# Tuning a minibinder against a putative phage tail assembly chaperone

## The starting design

Our starting point was a helical minibinder of 81 residues, sitting with its first and fourth helices against a putative phage tail assembly chaperone from an uncultured Desulfobacter species. Every structure and binding effect here was computed, and none was measured.

The target, which may be one domain of the protein: MSEKTDVTLTINGTTLKFSVGSEDQERLIDELKTDSKVAPMHNFLTRTVDQESKEGLKPFLKMPAAVMQIGEKVVESSTPAIKITVGE

The starting binder: DAEIARQAAFSRAVLERAKRRQPKLVAHPRLRGKLDRSLGQLSEIEEALRAGDEGRRGEAIRDLAYIRDFIIEMFRFLIYN

In silico complex, binder last:
């Protein structure tokens, strides 16, 4: 099942939206290596960012620390929560 | 139950991929133990769903929360190690 989770982050007043499925996290797992972290996270962010947020993401993509911080937050927020609402 | 099934499928895909693709995770005694426990809990959740066992729904929800916390811990390990 290739369902995606919508993630919305606000970073320094900028709102960025992402759409993330398990296949996106799996690709990140494939690419992460001991000596290669920033490039896989950069790829993860560019692959998952919604079209309307692409321009807002660009300045952060130039900053390795921001790439790592944003990527970590997107992973956390896209990992499904356990809440089950009444009527499901 | 559809949301439980969706979360279980997401978690299994990610954890199985990490087990196959990340040797440092598999070699880490504590994280390997949590990984194997999480996969075992997923198997129990999947069996309960197939059997229609609503009595185990509360346990499944608690176990999914634990599994989610582990997935986040696992990614932090992979990101920083």
């Amino acid at each position: 099942m290739s369902e995606k989770t919508d993630v919305t982050l606000t970073i320094n007043g900028t709102t960025l939206k992402f759409s993330v499925g398990s296949e996106d996290q799996e690709r990140l797992i494939d690419e992460l290596k001991t000596d290669s972290k920033v490039a896989p996270m950069h790829n993860f962010l560019t692959r998952t960012v919604d079209q309307e947020s692409k321009e807002g993401l660009k300045p952060f993509l130039k900053m390795p620390a921001a790439v790592m911080q944003i990527g970590e937050k997107v992973v956390e927020s896209s990992t499904p929560a356990i809440k089950i609402t009444v009527g499901e | 139950d559809a949301e439980i099934a969706r979360q279980a499928a997401f978690s299994r895909a990610v954890l199985e991929r990490a087990k196959r693709r990340q040797p440092k995770l598999v070699a880490h005694p504590r994280l390997r133990g949590k990984l194997d426990r999480s996969l075992g809990q997923l198997s129990e959740i999947e069996e309960a769903l197939r059997a229609g066992d609503e009595g185990r729904r509360g346990e499944a929800i608690r176990d999914l929360a634990y599994i989610r916390d582990f997935i986040i811990e696992m990614f932090r390990f992979l990101i920083y190690n």

Let's walk along the interface. On binder helix 1, Q7 lay against a target loop at P80, A81 and I82, and F10 reached from that loop to target G21, S22 and Q25. Farther along, binder R17 and R21 formed salt bridges with target D30.

On binder helix 4, R68 hydrogen-bonded to the target backbone, and F75 rested against target Q25, L28, I29 and V75. Binder R76 paired with target E72 and E76, and binder I79 touched target M41 and E72.

## A13K/R17N/Q22Y/I72Y

The first candidate combined A13K/R17N/Q22Y/I72Y and was predicted to bind far more weakly than the start. Binder N17 made a hydrogen bond to target D30 where arginine had made a salt bridge. In a binder loop, Y22 gave up the glutamine's bonds to the backbone of target I29 and L32, reaching target K37 instead. Binder Y72 bonded to target E72, while binder R76 lost its bridge to target E76. Any of these exchanges could have contributed.

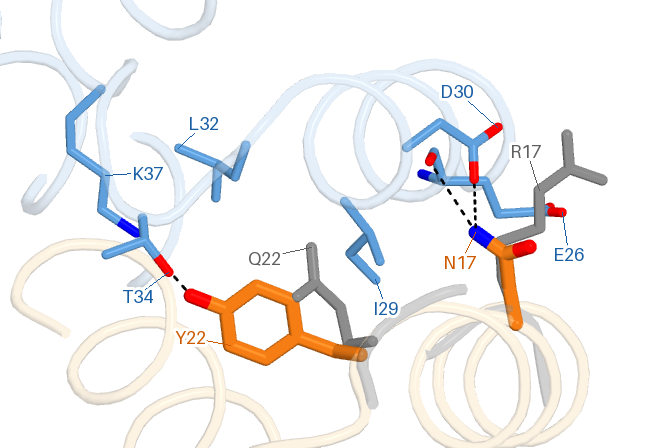
R17N and Q22Y near target E26, I29, D30, L32 and K37, with old side chains gray, new ones orange and target residues blue. Dashes in these pictures mark polar contacts in a single prediction; a bond that most other predictions lack is treated as absent in the text.

## K24V/I61L/L78F/I79T

With K24V/I61L/L78F/I79T, the modelled interaction got weaker. Valine on binder helix 2 could not make the lysine's hydrogen bond to target T34. On helix 4, L61 lost target I84, and the small, polar T79 only grazed target M41 and E72, although binder F78 kept its backbone bond to target K37. Several modest losses may have added up.

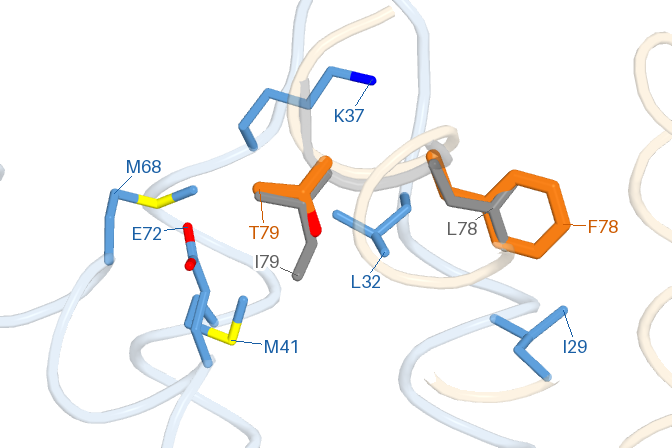
I79T and L78F beside target I29, K37, M41 and E72.

## V14S

V14S, on helix 1, had a negative predicted effect. The valine had sat at the edge of contact with target S22, Q25, E26 and I29. Serine gained a hydrogen bond to target Q25, while binder F10 lost touch with target T79. Remember that a polar group must shed water to enter an interface, and this bond may not have repaid that cost.

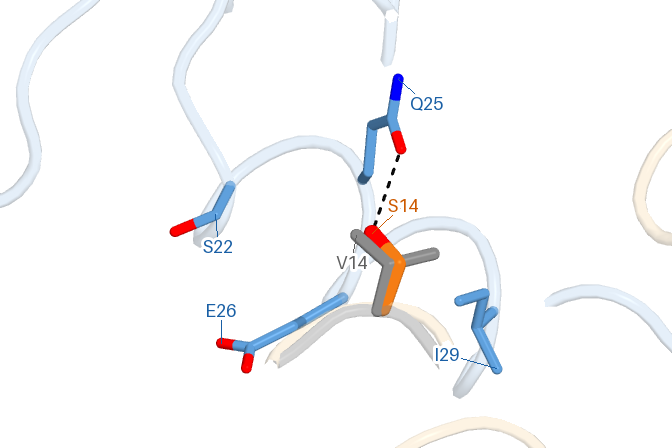
V14S among target S22, Q25, E26 and I29.

## R6K

R6K left the predicted binding about the same. Early in helix 1, lysine lay against target E3 and formed a salt bridge, just as arginine had, so either positive side chain seemed to serve. The starting sequence remained the best design so far.

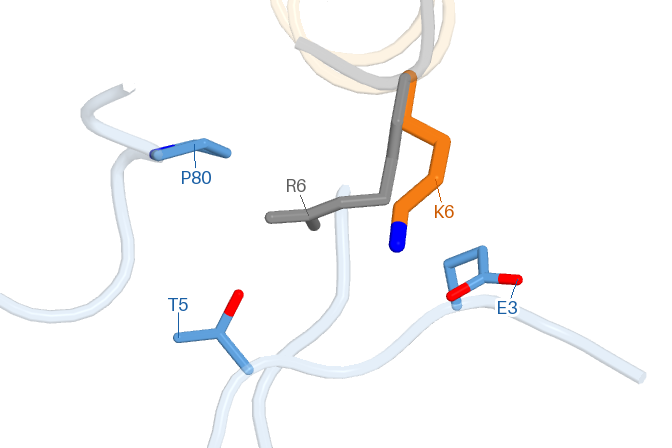
R6K with target E3, T5 and P80.

## R17K/R68W/F75I/L78Y

Next came R17K/R68W/F75I/L78Y, and the modelled interface deteriorated sharply. Binder K17 preserved the bridge to target D30, but binder W68 lay along the target loop without the arginine's backbone bonds. Binder I75 reached only target V75, one of the phenylalanine's former partners, while binder Y78 added contact with target I29 and L32. This candidate alone could not tell us which mutation did the damage.

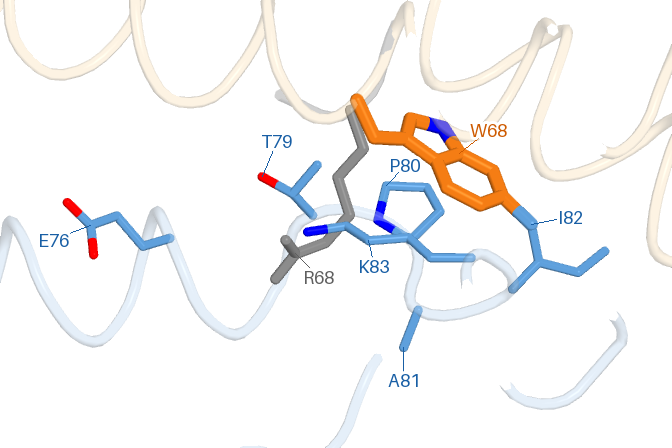
R68W beside target E76 and the stretch from T79 to K83.

## A13R

A13R made essentially no difference to the predicted binding. The alanine on helix 1 had scarcely reached the target, whereas arginine hydrogen-bonded to target S22 and formed a salt bridge with target E26. Why no reward? Perhaps competition from water and the cost of ordering a long side chain cancelled the gain. The mutation was not kept.

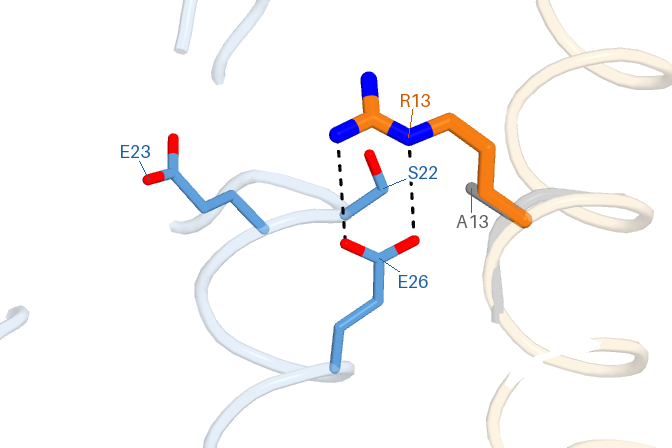
A13R near target S22, E23 and E26.

## R6S/F10A/L64R/I79L

For R6S/F10A/L64R/I79L, the predicted effect was neutral. On helix 1, S6 lost the bridge to target E3, and A10 surrendered nearly all of the ring's packing. On helix 4, R64 still touched target I82, and L79 extended its reach to target L32 and M68. Gains may have offset losses, or these contacts may have mattered little. None of the mutations went forward.

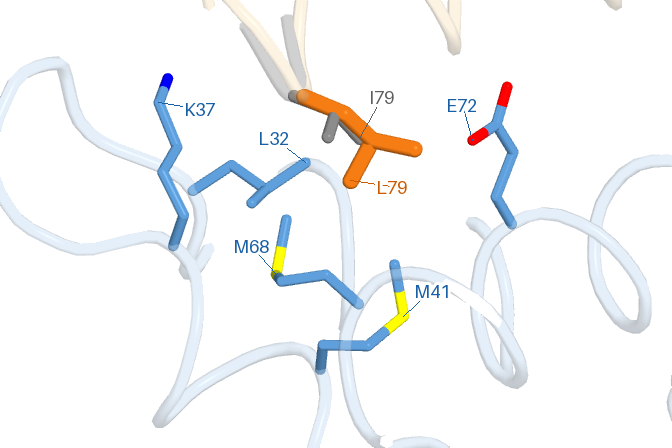
I79L among target L32, M41, M68 and E72.

## Q7V

The candidate carrying Q7V was predicted to bind more tightly. On helix 1, valine gave up the glutamine's hydrogen bond to the backbone of target A81 but still nestled against target P80, A81 and I82. Binder I4 now joined it against target I82. These target side chains are all nonpolar, so a compact hydrocarbon plausibly suited them better than an amide. This became the best design so far.

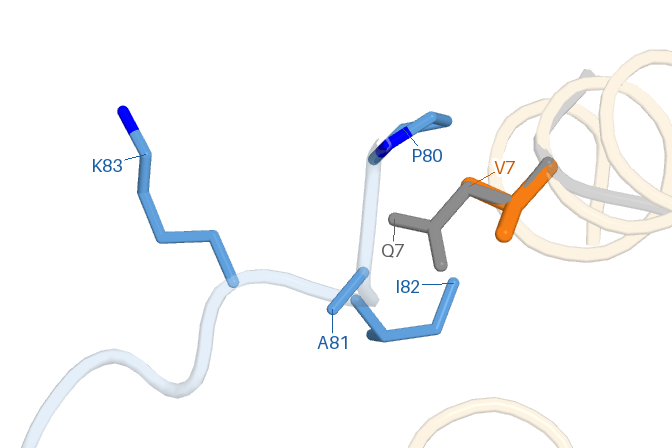
Q7V against target P80, A81, I82 and K83.

## V7R

At the same position, V7R weakened the modelled interaction. Arginine still touched target P80 and I82 but lost target A81, and a salt bridge between binder R17 and target E26 also disappeared. A long, charged side chain was probably a poor match for this nonpolar patch, and valine stayed.

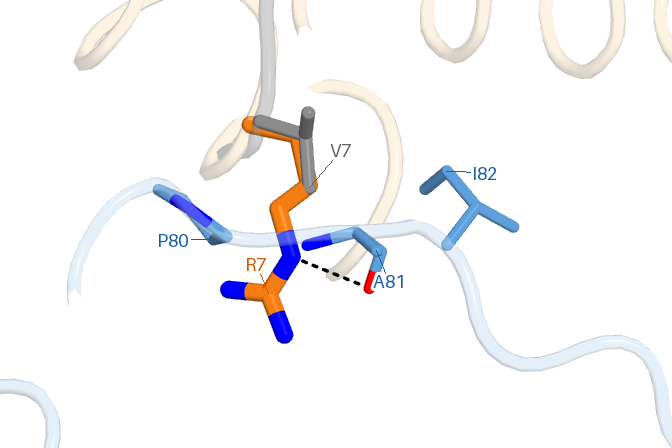
V7R against target P80, A81 and I82.

## L78Y

L78Y, near the end of helix 4, had a strongly negative predicted effect. Yet tyrosine retained the backbone bond to target K37 and added packing against target I29 and L32, so the contacts did not explain the result. The larger ring or its hydroxyl may have been hard to accommodate, but that is only a guess.

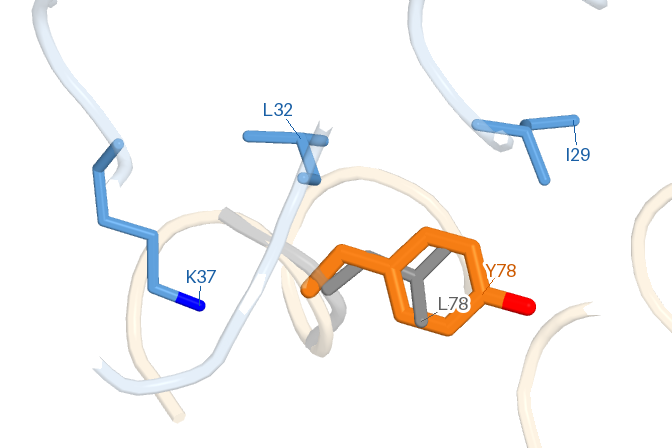
L78Y beside target I29, L32 and K37.

## V7I/A13R/Q22N/I71H

With V7I/A13R/Q22N/I71H, the modelled interaction held roughly steady. Binder R13 again bonded to target S22 and E26, and binder H71 added a hydrogen bond to target Q25. Against that, binder I7 lost target A81, and the shorter N22 in the binder loop no longer held the target backbone. The changes may have balanced out, and the Q7V design stayed in place.

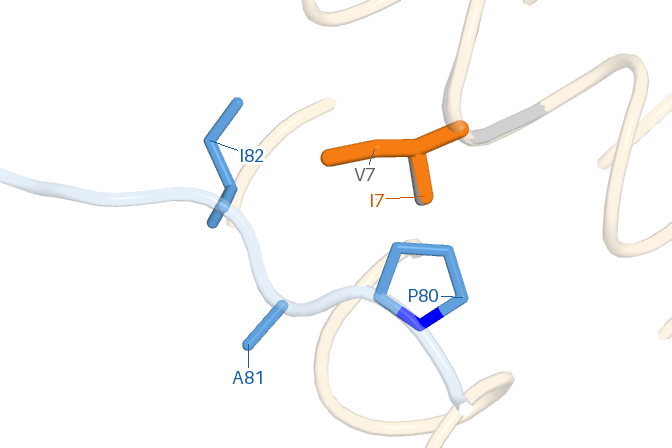
V7I beside target P80, A81 and I82.

## D1S/F10H/K19L/I79M

Then came D1S/F10H/K19L/I79M, and the modelled interface improved. On helix 1, H10 covered less of the target than phenylalanine had, but it hydrogen-bonded to target Q25. On helix 4, flexible M79 reached target M41, E72 and V75, where isoleucine in the Q7V design had touched only the first of these. Binder V14 also gained target I29, and binder Y80 shifted its packing to target M68.

Binder positions 1 and 19 made no lasting target contact before or after. That points us toward positions 10 and 79, though no mutation was isolated. All four joined V7 in the best design so far.

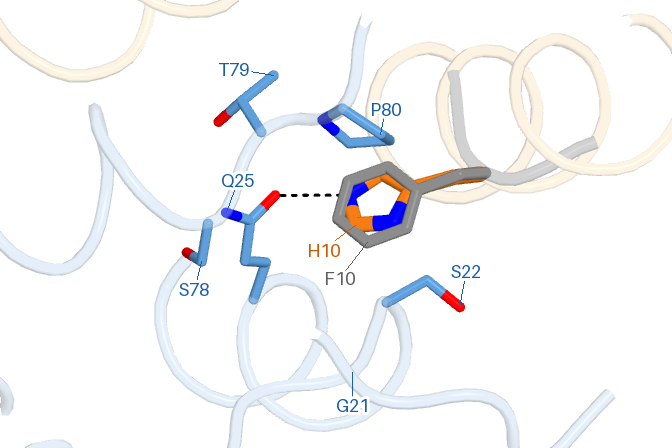
F10H among target G21, S22, Q25, T79 and P80.

## H10S/R68H/L78V/N81Q

The H10S/R68H/L78V/N81Q candidate was predicted to bind more weakly. Binder S10 lost its hold on target S22 and Q25, and binder H68 lacked the arginine's backbone bonds. Binder V78 gained target L32, while the terminal Q81 stayed on the fringe. Elsewhere, binder I61 came away from target I82 and I84, and binder F75 from target L28. Thinner packing was a possible cause, though we cannot blame any one mutation.

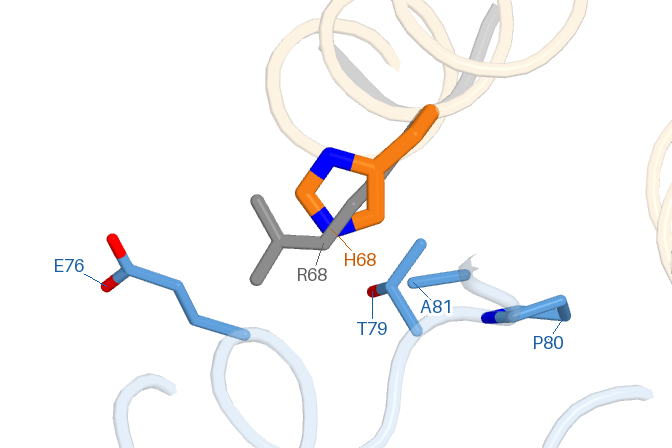
R68H with target E76, T79, P80 and A81.

## L64M

L64M brought no appreciable change in predicted binding. By now the leucine on helix 4 only brushed target I82, and methionine made fuller contact, while binder V7 lost target A81. Packing along this target loop seemed merely redistributed, and leucine was retained.

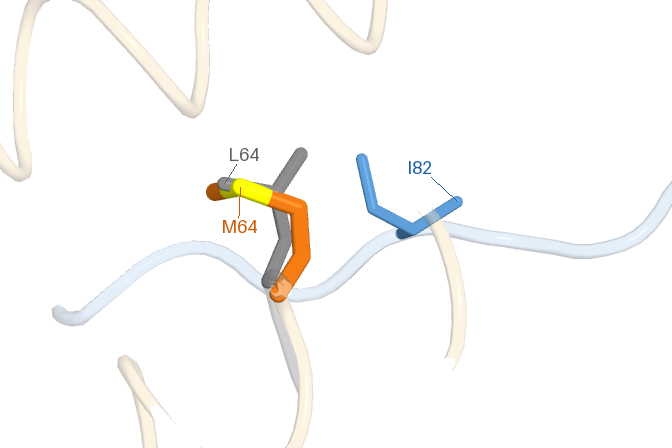
L64M next to target I82.

## R68F

After R68F, the modelled interaction was about as strong as before. Notice that phenylalanine could not make the arginine's hydrogen bonds to the backbone of target E76 and T79, yet it still lay against target T79 and A81. Those bonds were apparently dispensable when this ring supplied the packing, which cautions us against blaming the earlier setbacks on their loss. Arginine stayed.

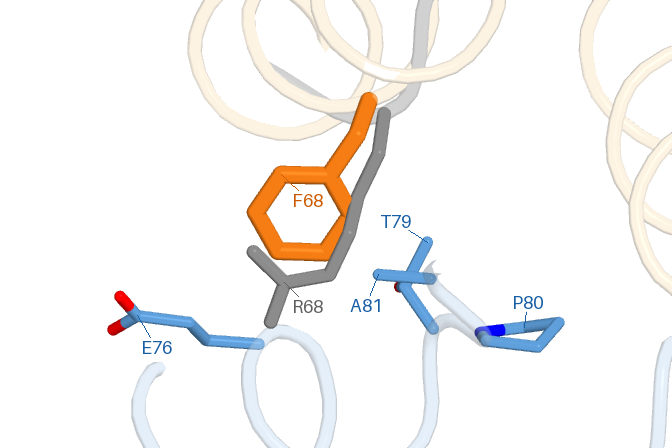
R68F with target E76, T79, P80 and A81.

## F75P

F75P made the modelled interaction much weaker. The phenylalanine had spanned target Q25, L28, I29 and V75, while proline only skimmed target L32 and V75. Binder A18 also lost target I29, and binder R76 its bridge to target E76. Losing the ring was a likely cause, consistent with the earlier candidate containing F75I. Proline, which lacks a backbone amide hydrogen, may also have strained helix 4.

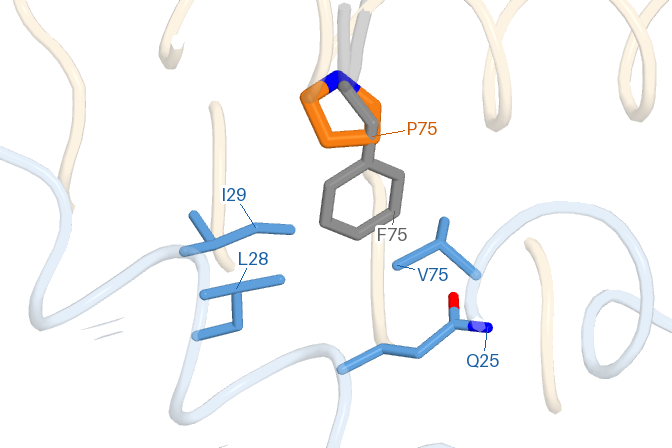
F75P among target Q25, L28, I29 and V75.

## R6I/A13T/K24Q/Y80D

The predicted effect of R6I/A13T/K24Q/Y80D was negligible. Binder I6 touched target E3 without a salt bridge, and binder D80 lost the tyrosine's contacts with target M68 and E72. Meanwhile, binder T13 settled against target S22 and E26, and binder Q24 preserved the hydrogen bond to target T34. The lost contacts were presumably minor or compensated, and nothing was carried forward.

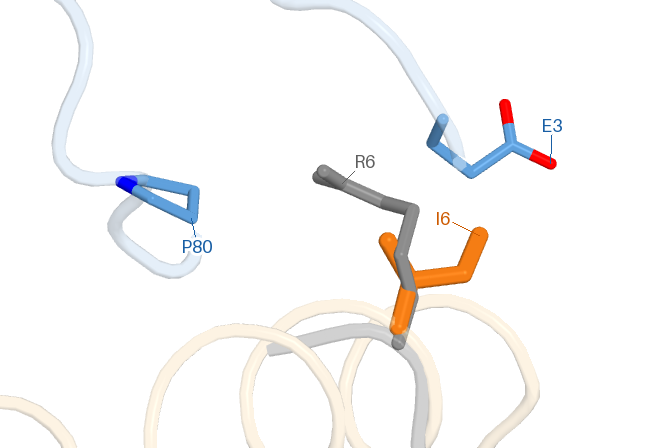
R6I near target E3 and P80.

## A13R, revisited

Applied to the best design so far, A13R again left the predicted binding essentially unchanged. This time arginine hydrogen-bonded to target S2 and S22 and leaned on target E26, all well beyond what alanine had managed. Extra polar contacts here appeared to buy little, so alanine remained.

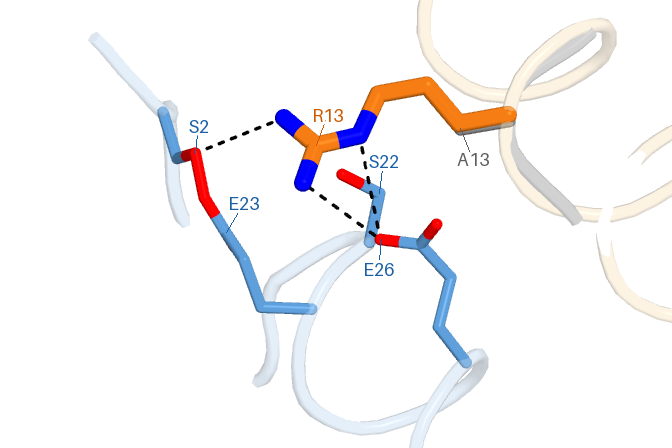
A13R with target S2, S22, E23 and E26.

## Q7V with D1S/F10H/K19L/I79M

That brings us to the best design overall. It carried D1S/Q7V/F10H/K19L/I79M and was predicted to bind far more tightly than the start, with a confidently modelled interface.

Its sequence: SAEIARVAAHSRAVLERALRRQPKLVAHPRLRGKLDRSLGQLSEIEEALRAGDEGRRGEAIRDLAYIRDFIIEMFRFLMYN

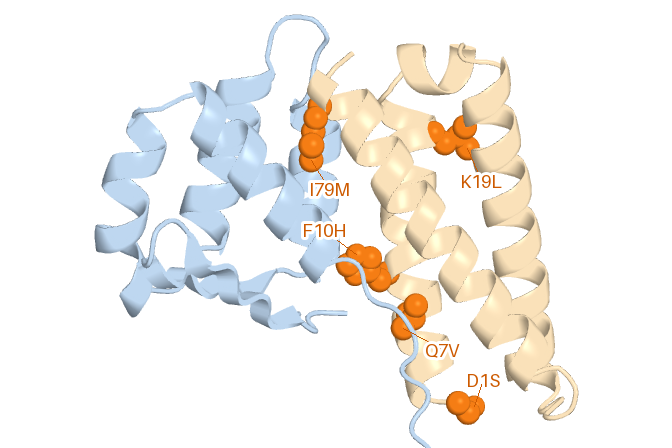
The whole final complex, with the target pale blue, the binder pale orange and side chains that differ from the start as orange spheres.

## What this target wants from a binder

So what should we take home? The predictions favored nonpolar packing in two places. One was the target loop from P80 to I82, where a compact valine at binder position 7 did better than glutamine or arginine. The other was the surface around target L28, I29 and V75, covered by the aromatic ring of binder F75. Methionine at binder position 79 and a hydrogen-bonding histidine at position 10 were favored too, though only as part of a group.

Around that packing, the favored design kept binder R17 and R21 opposite target D30, binder R76 opposite target E72 and E76, and binder Q22 bonded to the target backbone. None of these was tested alone. Binder position 68 accepted arginine or phenylalanine, position 6 accepted either arginine or lysine, and added contacts at position 13 earned nothing clear.

The predictions argued against giving up the ring at binder position 75, especially for proline, and against arginine at 7, serine in place of V14 and tyrosine in place of L78. Those last two mutations each added a contact and still weakened the modelled interaction, so at both positions the predictions favored keeping the original nonpolar side chain.